# Fitting a nanobody to a bacterial cupin domain

A protein surface that mixes oily side chains with charged ones poses a double problem. A binder must cover the nonpolar groups, yet any charge it covers along the way gives up water and needs a partner in return. The site considered here, on a bacterial cupin domain-containing protein, is such a surface. Every verdict on binding below is computed from a predicted structure, and nothing is measured.

Target sequence: MKTAHLDDMIKGWFVGAFSPTALISDACEVAVKRYKAGDREASHYHRVATEVTLILEGTVRMAGKEWGAGDIVVLEPGDITDFEALTDAVNVVVKTPSVPNDKFLTGV

Starting nanobody: EVQLVESGGGLVQPGGSLTLSCAASGSTYTFEGMAWYRQAPGKKRELVAGIDDGGKTHYMDSVKGRFTISRDNAKNSVYLQMNSLRAEDTAVYYCAATYDLPTWNEGWMAYWGQGTLVTVSS

Predicted structure:
């Protein structure tokens, strides 16, 4: 049995093709991400990975819409989104596969 | 285009100190991660230290307590203070940066400088 703590993970990412993680794997990346109201992430897309975001708590803006608890947003390769936490929020994120250098900023 | 340029390398005696600097140009966003790597002759390139945009740091064991990484998010610059230098620290030092997850794995770093040589010799 192995154990880890989320606070020791890189930006909440506890599975992926990197270290430290609870499981090193190139099959997917998994994170729990905590946001404070007003937190933002730049507009971007992925070329290879599909990103699944579950809004566990709070309200966020992604891809021009607001999403609340229980909503799941799936971004396929090429789908563009930014991010804004409208309240304090908790997201669960899965990306598959775990691929380096797959994040491309837009709107610069 | 993003470009990284290192400076501050040179010849130093064992026990001496150097400060490496890395300046970014062509970048409009703060990098998620910045790092220093080094490559000694005949060796693989290896991580020396990394720092994320929140200031969280990571060091290879052999440099802990001797090297300090820091950054200026407004300038997208990163620095490496190297104290108590040893002959085994002799290498070309590379600045690296990413807008992706700061994993400190070499393959996750998207931008690289050309390197600056540090020689530690009596």
């Amino acid at each position: 049995m192995k154990t880890a703590h989320l606070d020791d993970m890189i930006k909440g990412w506890f599975v992926g093709a990197f270290s430290p993680t609870a499981l090193i794997s190139d099959a997917c990346e998994v994170a729990v991400k905590r946001y404070k109201a007003g937190d933002r992430e730049a507009s971007h897309y992925h070329r290879v990975a599909t990103e699944v975001t579950l809004i566990l708590e709070g309200t966020v803006r992604m891809a021009g819409k607001e999403w609340g608890a229980g909503d799941i947003v799936v971004l396929e390769p090429g789908d563009i989104t930014d991010f804004e936490a409208l309240t304090d929020a908790v997201n669960v994120v899965v990306k598959t596969p775990s691929v380096p250098n797959d994040k491309f900023l837009t709107g610069v | 285009e993003v470009q990284l340029v290192e400076s501050g390398g040179g010849l130093v005696q064992p026990g001496g100190s150097l400060t490496l600097s890395c300046a970014a140009s062509g970048s409009t966003y703060t990098f998620e991660g910045m790092a220093w790597y080094r490559q000694a002759p005949g060796k693989k390139r290896e991580l020396v230290a990394g720092i994320d945009d929140g200031g969280k740091t990571h060091y290879m064991d052999s440099v802990k307590g001797r090297f300090t990484i820091s950054r200026d998010n407004a300038k997208n610059s990163v620095y490496l203070q190297m104290n108590s230098l040893r002959a085994e620290d002799t290498a070309v030092y590379y600045c690296a940066a990413t807008y992706d997850l700061p994993t400190w794995n070499e393959g996750w770093m998207a931008y690289w400088g050309q390197g600056t040589l540090v020689t530690v010799s009596s």

Residues are numbered sequentially along each chain, not by an antibody scheme.

In the starting model, the binder's CDR3 loop sets L101, P102, T103 and W108 against a nonpolar patch that includes target I10, W13, F18, V99 and P100. Binder Y29 in CDR1 and Y99 in CDR3 rest on target L105, while binder E32 and D53 form salt bridges with target K11. Each round applies one or two swaps to the parent sequence, meaning the best design so far, and is judged against it.

## Round 1: T28->H

The CDR1 swap T28->H is predicted to be tolerated, with no clear gain. Threonine only grazes target V108, the last residue of the chain, whereas the larger histidine ring lies against it. Extra contact with a chain end may be worth little. The parent sequence is unchanged.

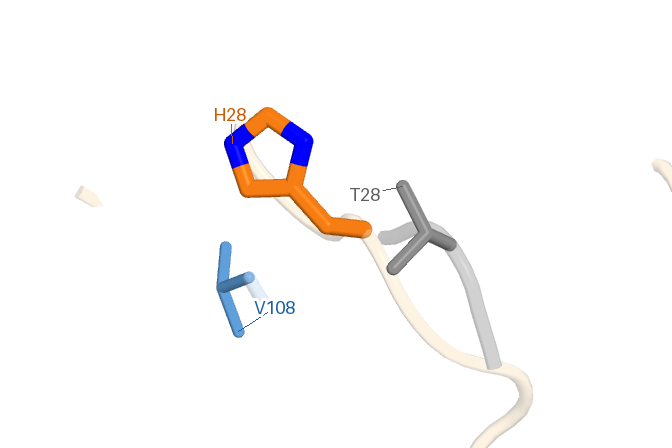
T28->H beside target V108, with the old side chain in gray, the new one in orange and the target in blue. These views use one predicted model apiece and draw its polar contacts as dashes; the text goes by what most predictions agree on, which may be fewer bonds.

## Round 2: L101->V

With L101->V in CDR3, predicted binding stays about the same. Leucine touches target I10, K11, W13 and F18. The shorter valine keeps all of these but K11, and binder W108 picks up packing against target A17. Enough of the nonpolar patch apparently stays covered, but the swap is not adopted.

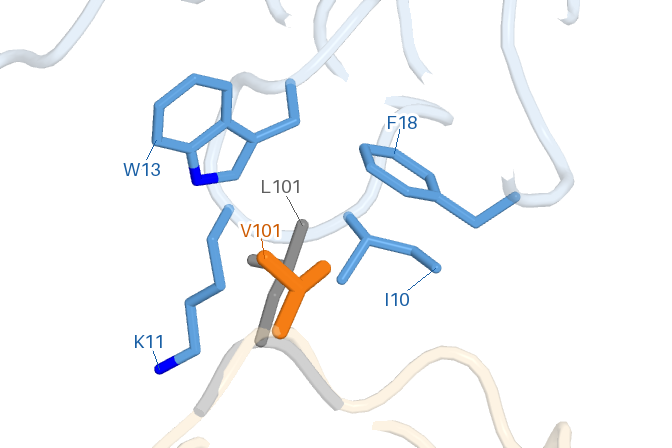
L101->V with target I10, K11, W13 and F18.

## Round 3: L101->W and M109->H

Together, L101->W and M109->H give a poorer predicted binder. In the parent sequence, L101 sits on the nonpolar patch and M109, also in CDR3, merely brushes target N101. The variant cannot be placed reliably, so its contacts are unknown. Tryptophan may be too bulky for the leucine's space, but either swap could be responsible, and both are dropped.

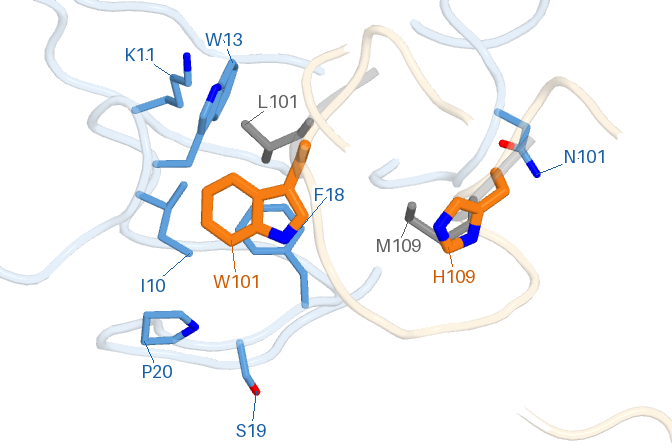
L101->W and M109->H with target residues including I10, W13, F18 and N101.

## Round 4: T28->M

T28->M is computed to be neutral. Methionine, like threonine, hardly reaches target V108, although binder W108 again gains contact with target A17. Three quite different side chains now fare alike at position 28, which suggests that it contributes little. Threonine stays.

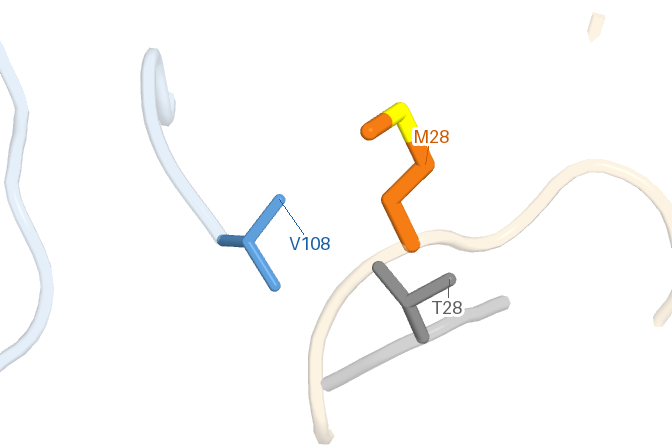
T28->M near target V108.

## Round 5: Y99->F

Making Y99->F leaves the modelled interface about as good as before. Phenylalanine is tyrosine without the hydroxyl, and it rests on target L105 just as tyrosine does. The ring therefore seems to be the useful part. The starting design remains the parent sequence.

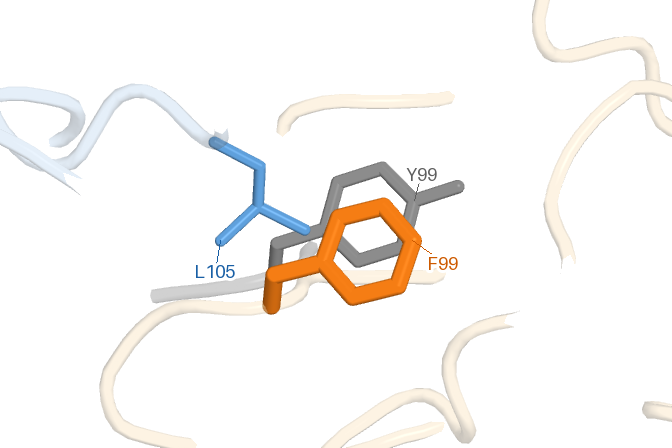
Y99->F beside target L105.

## Round 6: D53->W and M109->F

The modelled interface improves when D53->W and M109->F are made together. In CDR2, aspartate's salt bridge with target K11 gives way to a glancing tryptophan contact. At position 109, phenylalanine skims target N101 much as methionine does.

Other contacts rearrange. Binder P102 gains packing against target W13 and F18, while binder L101 leaves W13. Binder E32 trades its salt bridge with target K11 for simple packing, and binder D100 loses its hydrogen bond to the backbone of target N101. Proline often sits well against aromatic rings, but these mixed changes do not clearly explain the gain, and neither swap can be credited alone. Both enter the parent sequence.

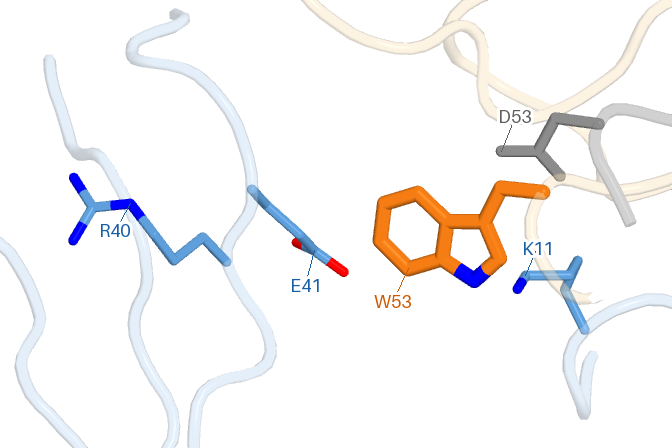
D53->W with target K11, R40 and E41.

## Round 7: W108->V

W108->V is predicted to be severely damaging. This CDR3 tryptophan lies against target A17, F18, V99 and P100 and hydrogen-bonds to the backbone of A17. With valine, no dependable binding arrangement emerges. A small branched side chain probably cannot span the same surface, and it has no hydrogen-bond donor. W108 is retained.

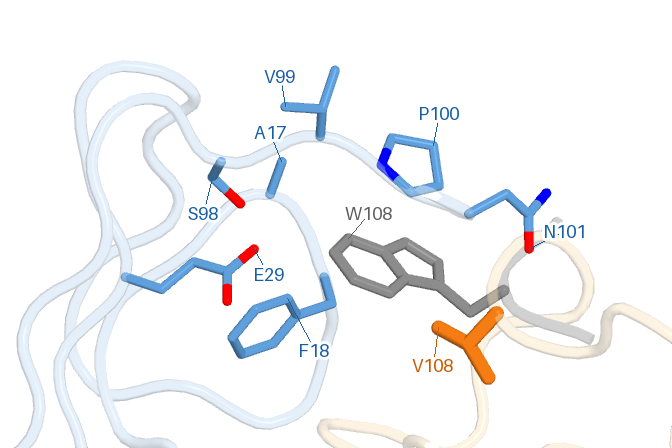
W108->V, laid onto the parent's pose, with target residues including A17, F18, V99 and P100.

## Round 8: Y99->R and P102->R

Predicted binding is weaker after Y99->R and P102->R. Binder R99 leaves target L105 for N101 and F104, making a backbone hydrogen bond to N101. Binder R102 keeps proline's contacts with target W13 and F18 and adds a salt bridge to target E29, though it also nears the positive target K95.

The whole nanobody shifts. Its E32 now pairs with target K103 and its W53 meets target A42, but its Y29 comes away from target A42 and L105, and its G107 loses a backbone hydrogen bond to target N101. Lost packing around L105 may outweigh the new charge pairs, although the two swaps cannot be separated here. Neither is kept.

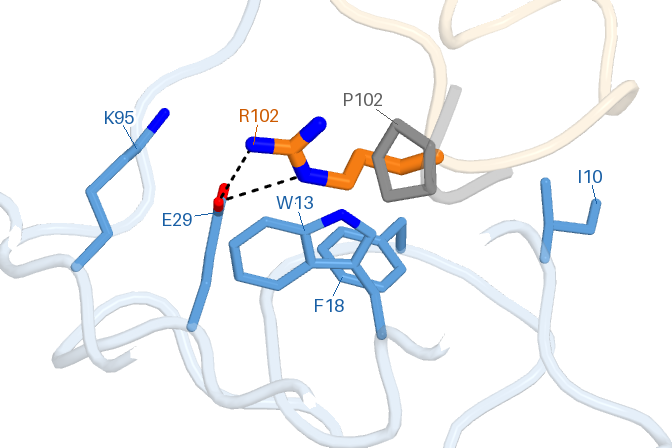
P102->R with target I10, W13, F18, E29 and K95.

## Round 9: L101->V

Applied to the current parent sequence, L101->V yields a much poorer predicted binder. Leucine here packs only against target I10, and the valine variant has no trustworthy placement. The same swap is tolerated in round 2, so its effect depends on the changes at positions 53 and 109. Perhaps the rearranged loop needs leucine's full reach to hold I10. Leucine stays.

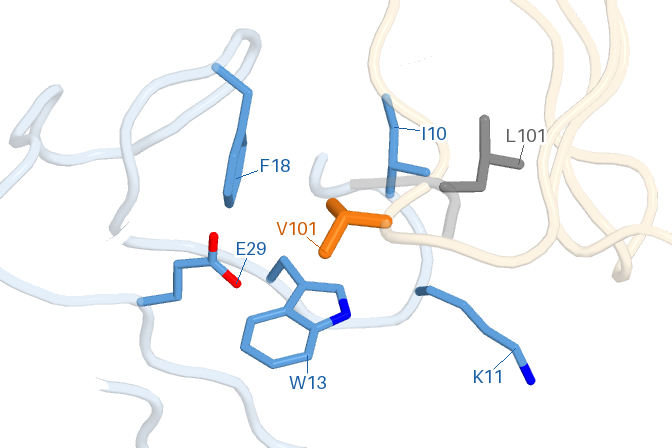
L101->V with target I10, K11, W13, F18 and E29.

## Round 10: Y29->F and L101->V

The combination of Y29->F and L101->V is computed to be highly unfavorable. Binder Y29 normally covers target A42, L105 and V108, and binder L101 meets target I10, but the variant's position is too uncertain to read. Since L101->V alone produces a large loss, this round says little about the tyrosine hydroxyl. Both swaps are discarded.

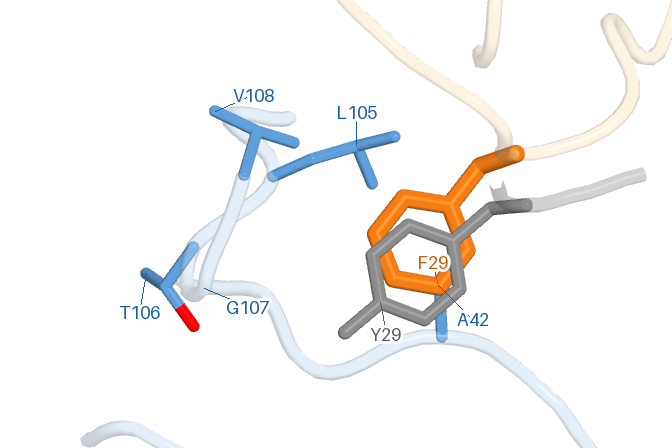
Y29->F with target A42 and L105 through V108.

## Round 11: Y29->L

With Y29->L, the modelled interface deteriorates sharply. Tyrosine's contacts with target A42, L105 and V108 give way to an unresolved complex. Leucine is nonpolar but shorter and not flat, so hydrophobicity alone appears insufficient here. The parent sequence stands.

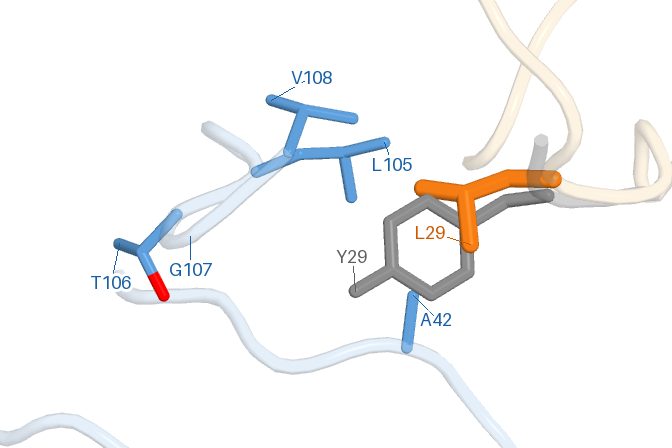
Y29->L, superimposed on the parent's pose, with target A42 and L105 through V108.

## Round 12: Y29->R

Y29->R makes predicted binding far weaker. Again, no reliable model shows what replaces the tyrosine's packing. Arginine has ample length, but would bring a charge to the nonpolar target A42, L105 and V108. Taken with the leucine result, this suggests a need for an uncharged aromatic ring, and Y29 remains.

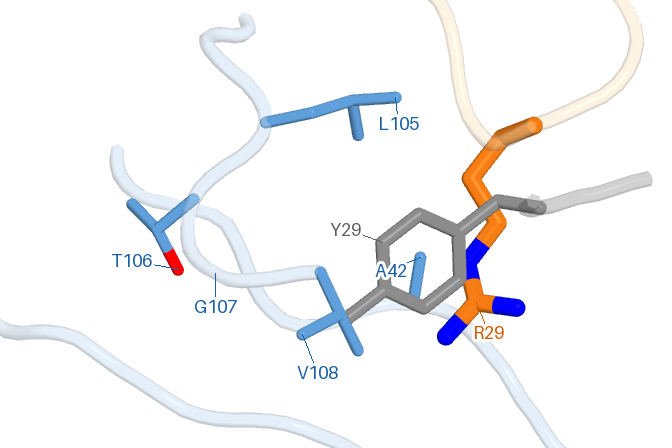
Y29->R with target residues including A42, L105 and V108.

## Round 13: Y99->V

The Y99->V variant is a far poorer predicted binder. Tyrosine lies on target L105, whereas the valine design cannot be positioned with confidence. Because phenylalanine is tolerated here, albeit in an earlier parent sequence, loss of the ring's reach and surface is the likely cause. The swap is rejected.

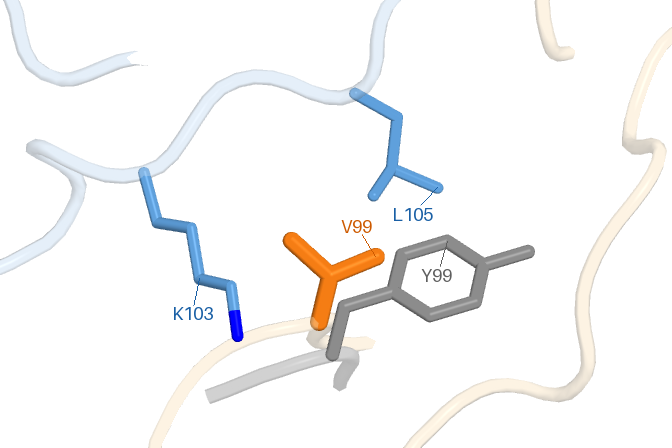
Y99->V with target K103 and L105.

## Round 14: L101->I

L101->I is predicted to be very damaging. Leucine contacts target I10, but its isomer leaves the binding geometry uncertain. Isoleucine, like valine, branches right beside the backbone, which may suit the loop poorly in this parent sequence even though the starting design accepts valine. Leucine is kept.

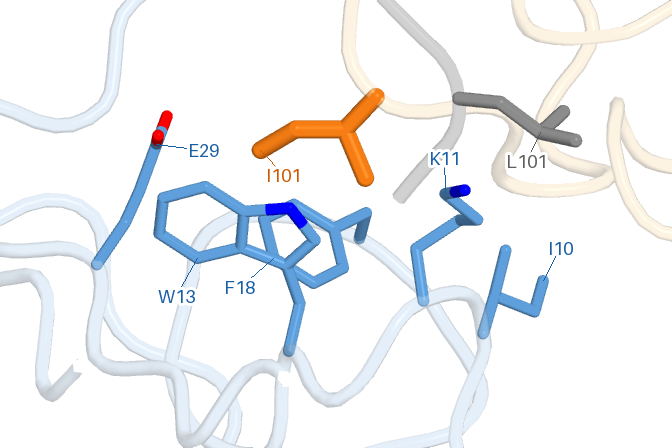
L101->I with target I10, K11, W13, F18 and E29.

## Round 15: P102->K

P102->K makes predicted binding far stronger. Lysine preserves proline's packing against target W13 and F18, and also reaches target E29 to form a salt bridge. Elsewhere, binder E32 stops packing against target K11 and pairs with target K103.

Lysine's two-part chemistry plausibly explains the gain: its hydrocarbon stem covers the aromatic rings while its charged tip meets the carboxylate, apparently outweighing repulsion from nearby target K95. Arginine makes the same salt bridge in round 8, where the accompanying Y99->R may mask a benefit. K102 joins the parent sequence.

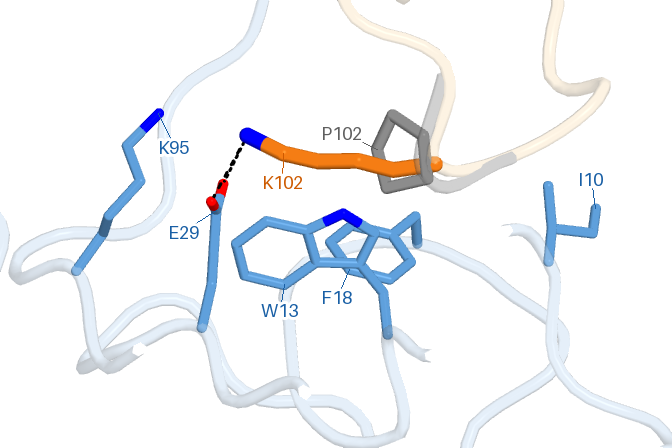
P102->K with target I10, W13, F18, E29 and K95.

## Round 16: W53->D

The reversion W53->D is computed to be favorable. Tryptophan only skirts target K11, R40 and E41, whereas aspartate restores the salt bridge with K11. Binder D52 also settles against K11, while binder E32 loses its salt bridge with target K103.

A carboxylate seems to suit this charged area better than a loosely held ring. That hints that M109->F supplies the gain in round 6, although it is never tested alone and position 102 has since changed. D53 is carried forward.

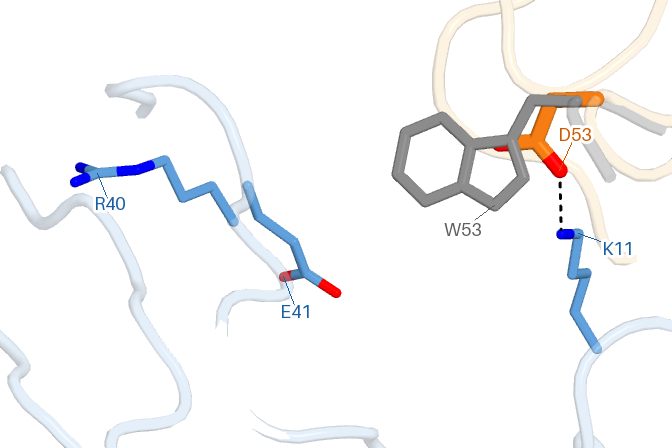
W53->D with target K11, R40 and E41.

## The resulting design

The best design is the product of round 16, which differs from the start only by P102->K and M109->F. It is a far better predicted binder than the starting nanobody, and its interface is modelled with confidence.

Final sequence: EVQLVESGGGLVQPGGSLTLSCAASGSTYTFEGMAWYRQAPGKKRELVAGIDDGGKTHYMDSVKGRFTISRDNAKNSVYLQMNSLRAEDTAVYYCAATYDLKTWNEGWFAYWGQGTLVTVSS

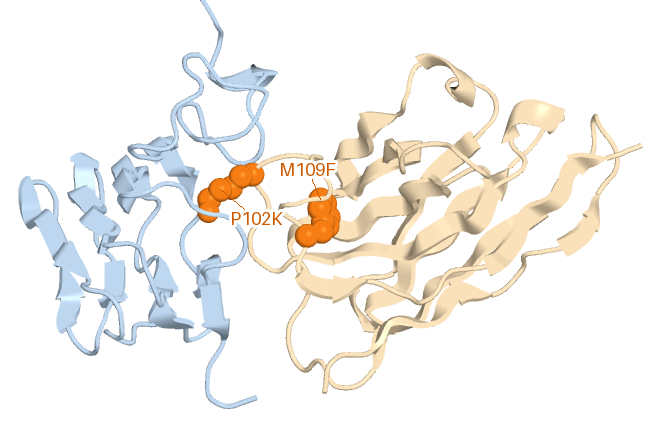
The whole final complex, with the target in pale blue, the binder in pale orange and the side chains from P102->K and M109->F as orange spheres.

## What this target wants from a binder

The predictions favor aromatic side chains on the target's nonpolar surfaces: binder W108 over target A17, F18, V99 and P100, binder Y29 over target A42, L105 and V108, and tyrosine or phenylalanine at binder position 99 against L105. Leucine is the safest choice at binder position 101, next to target I10.

They also favor charges that meet a specific partner. Binder K102 crosses target W13 and F18 to reach E29, and binder D53 pairs with target K11. Binder F109 is worth keeping, although its contacts reveal no clear role, while position 28 appears permissive.

The changes to avoid, by these predictions, are replacing the rings at binder positions 29, 99 and 108 with smaller aliphatic side chains, or putting arginine at 29. Valine and isoleucine at 101 are also risky, since a swap that is tolerated in one parent sequence can be very damaging in the next.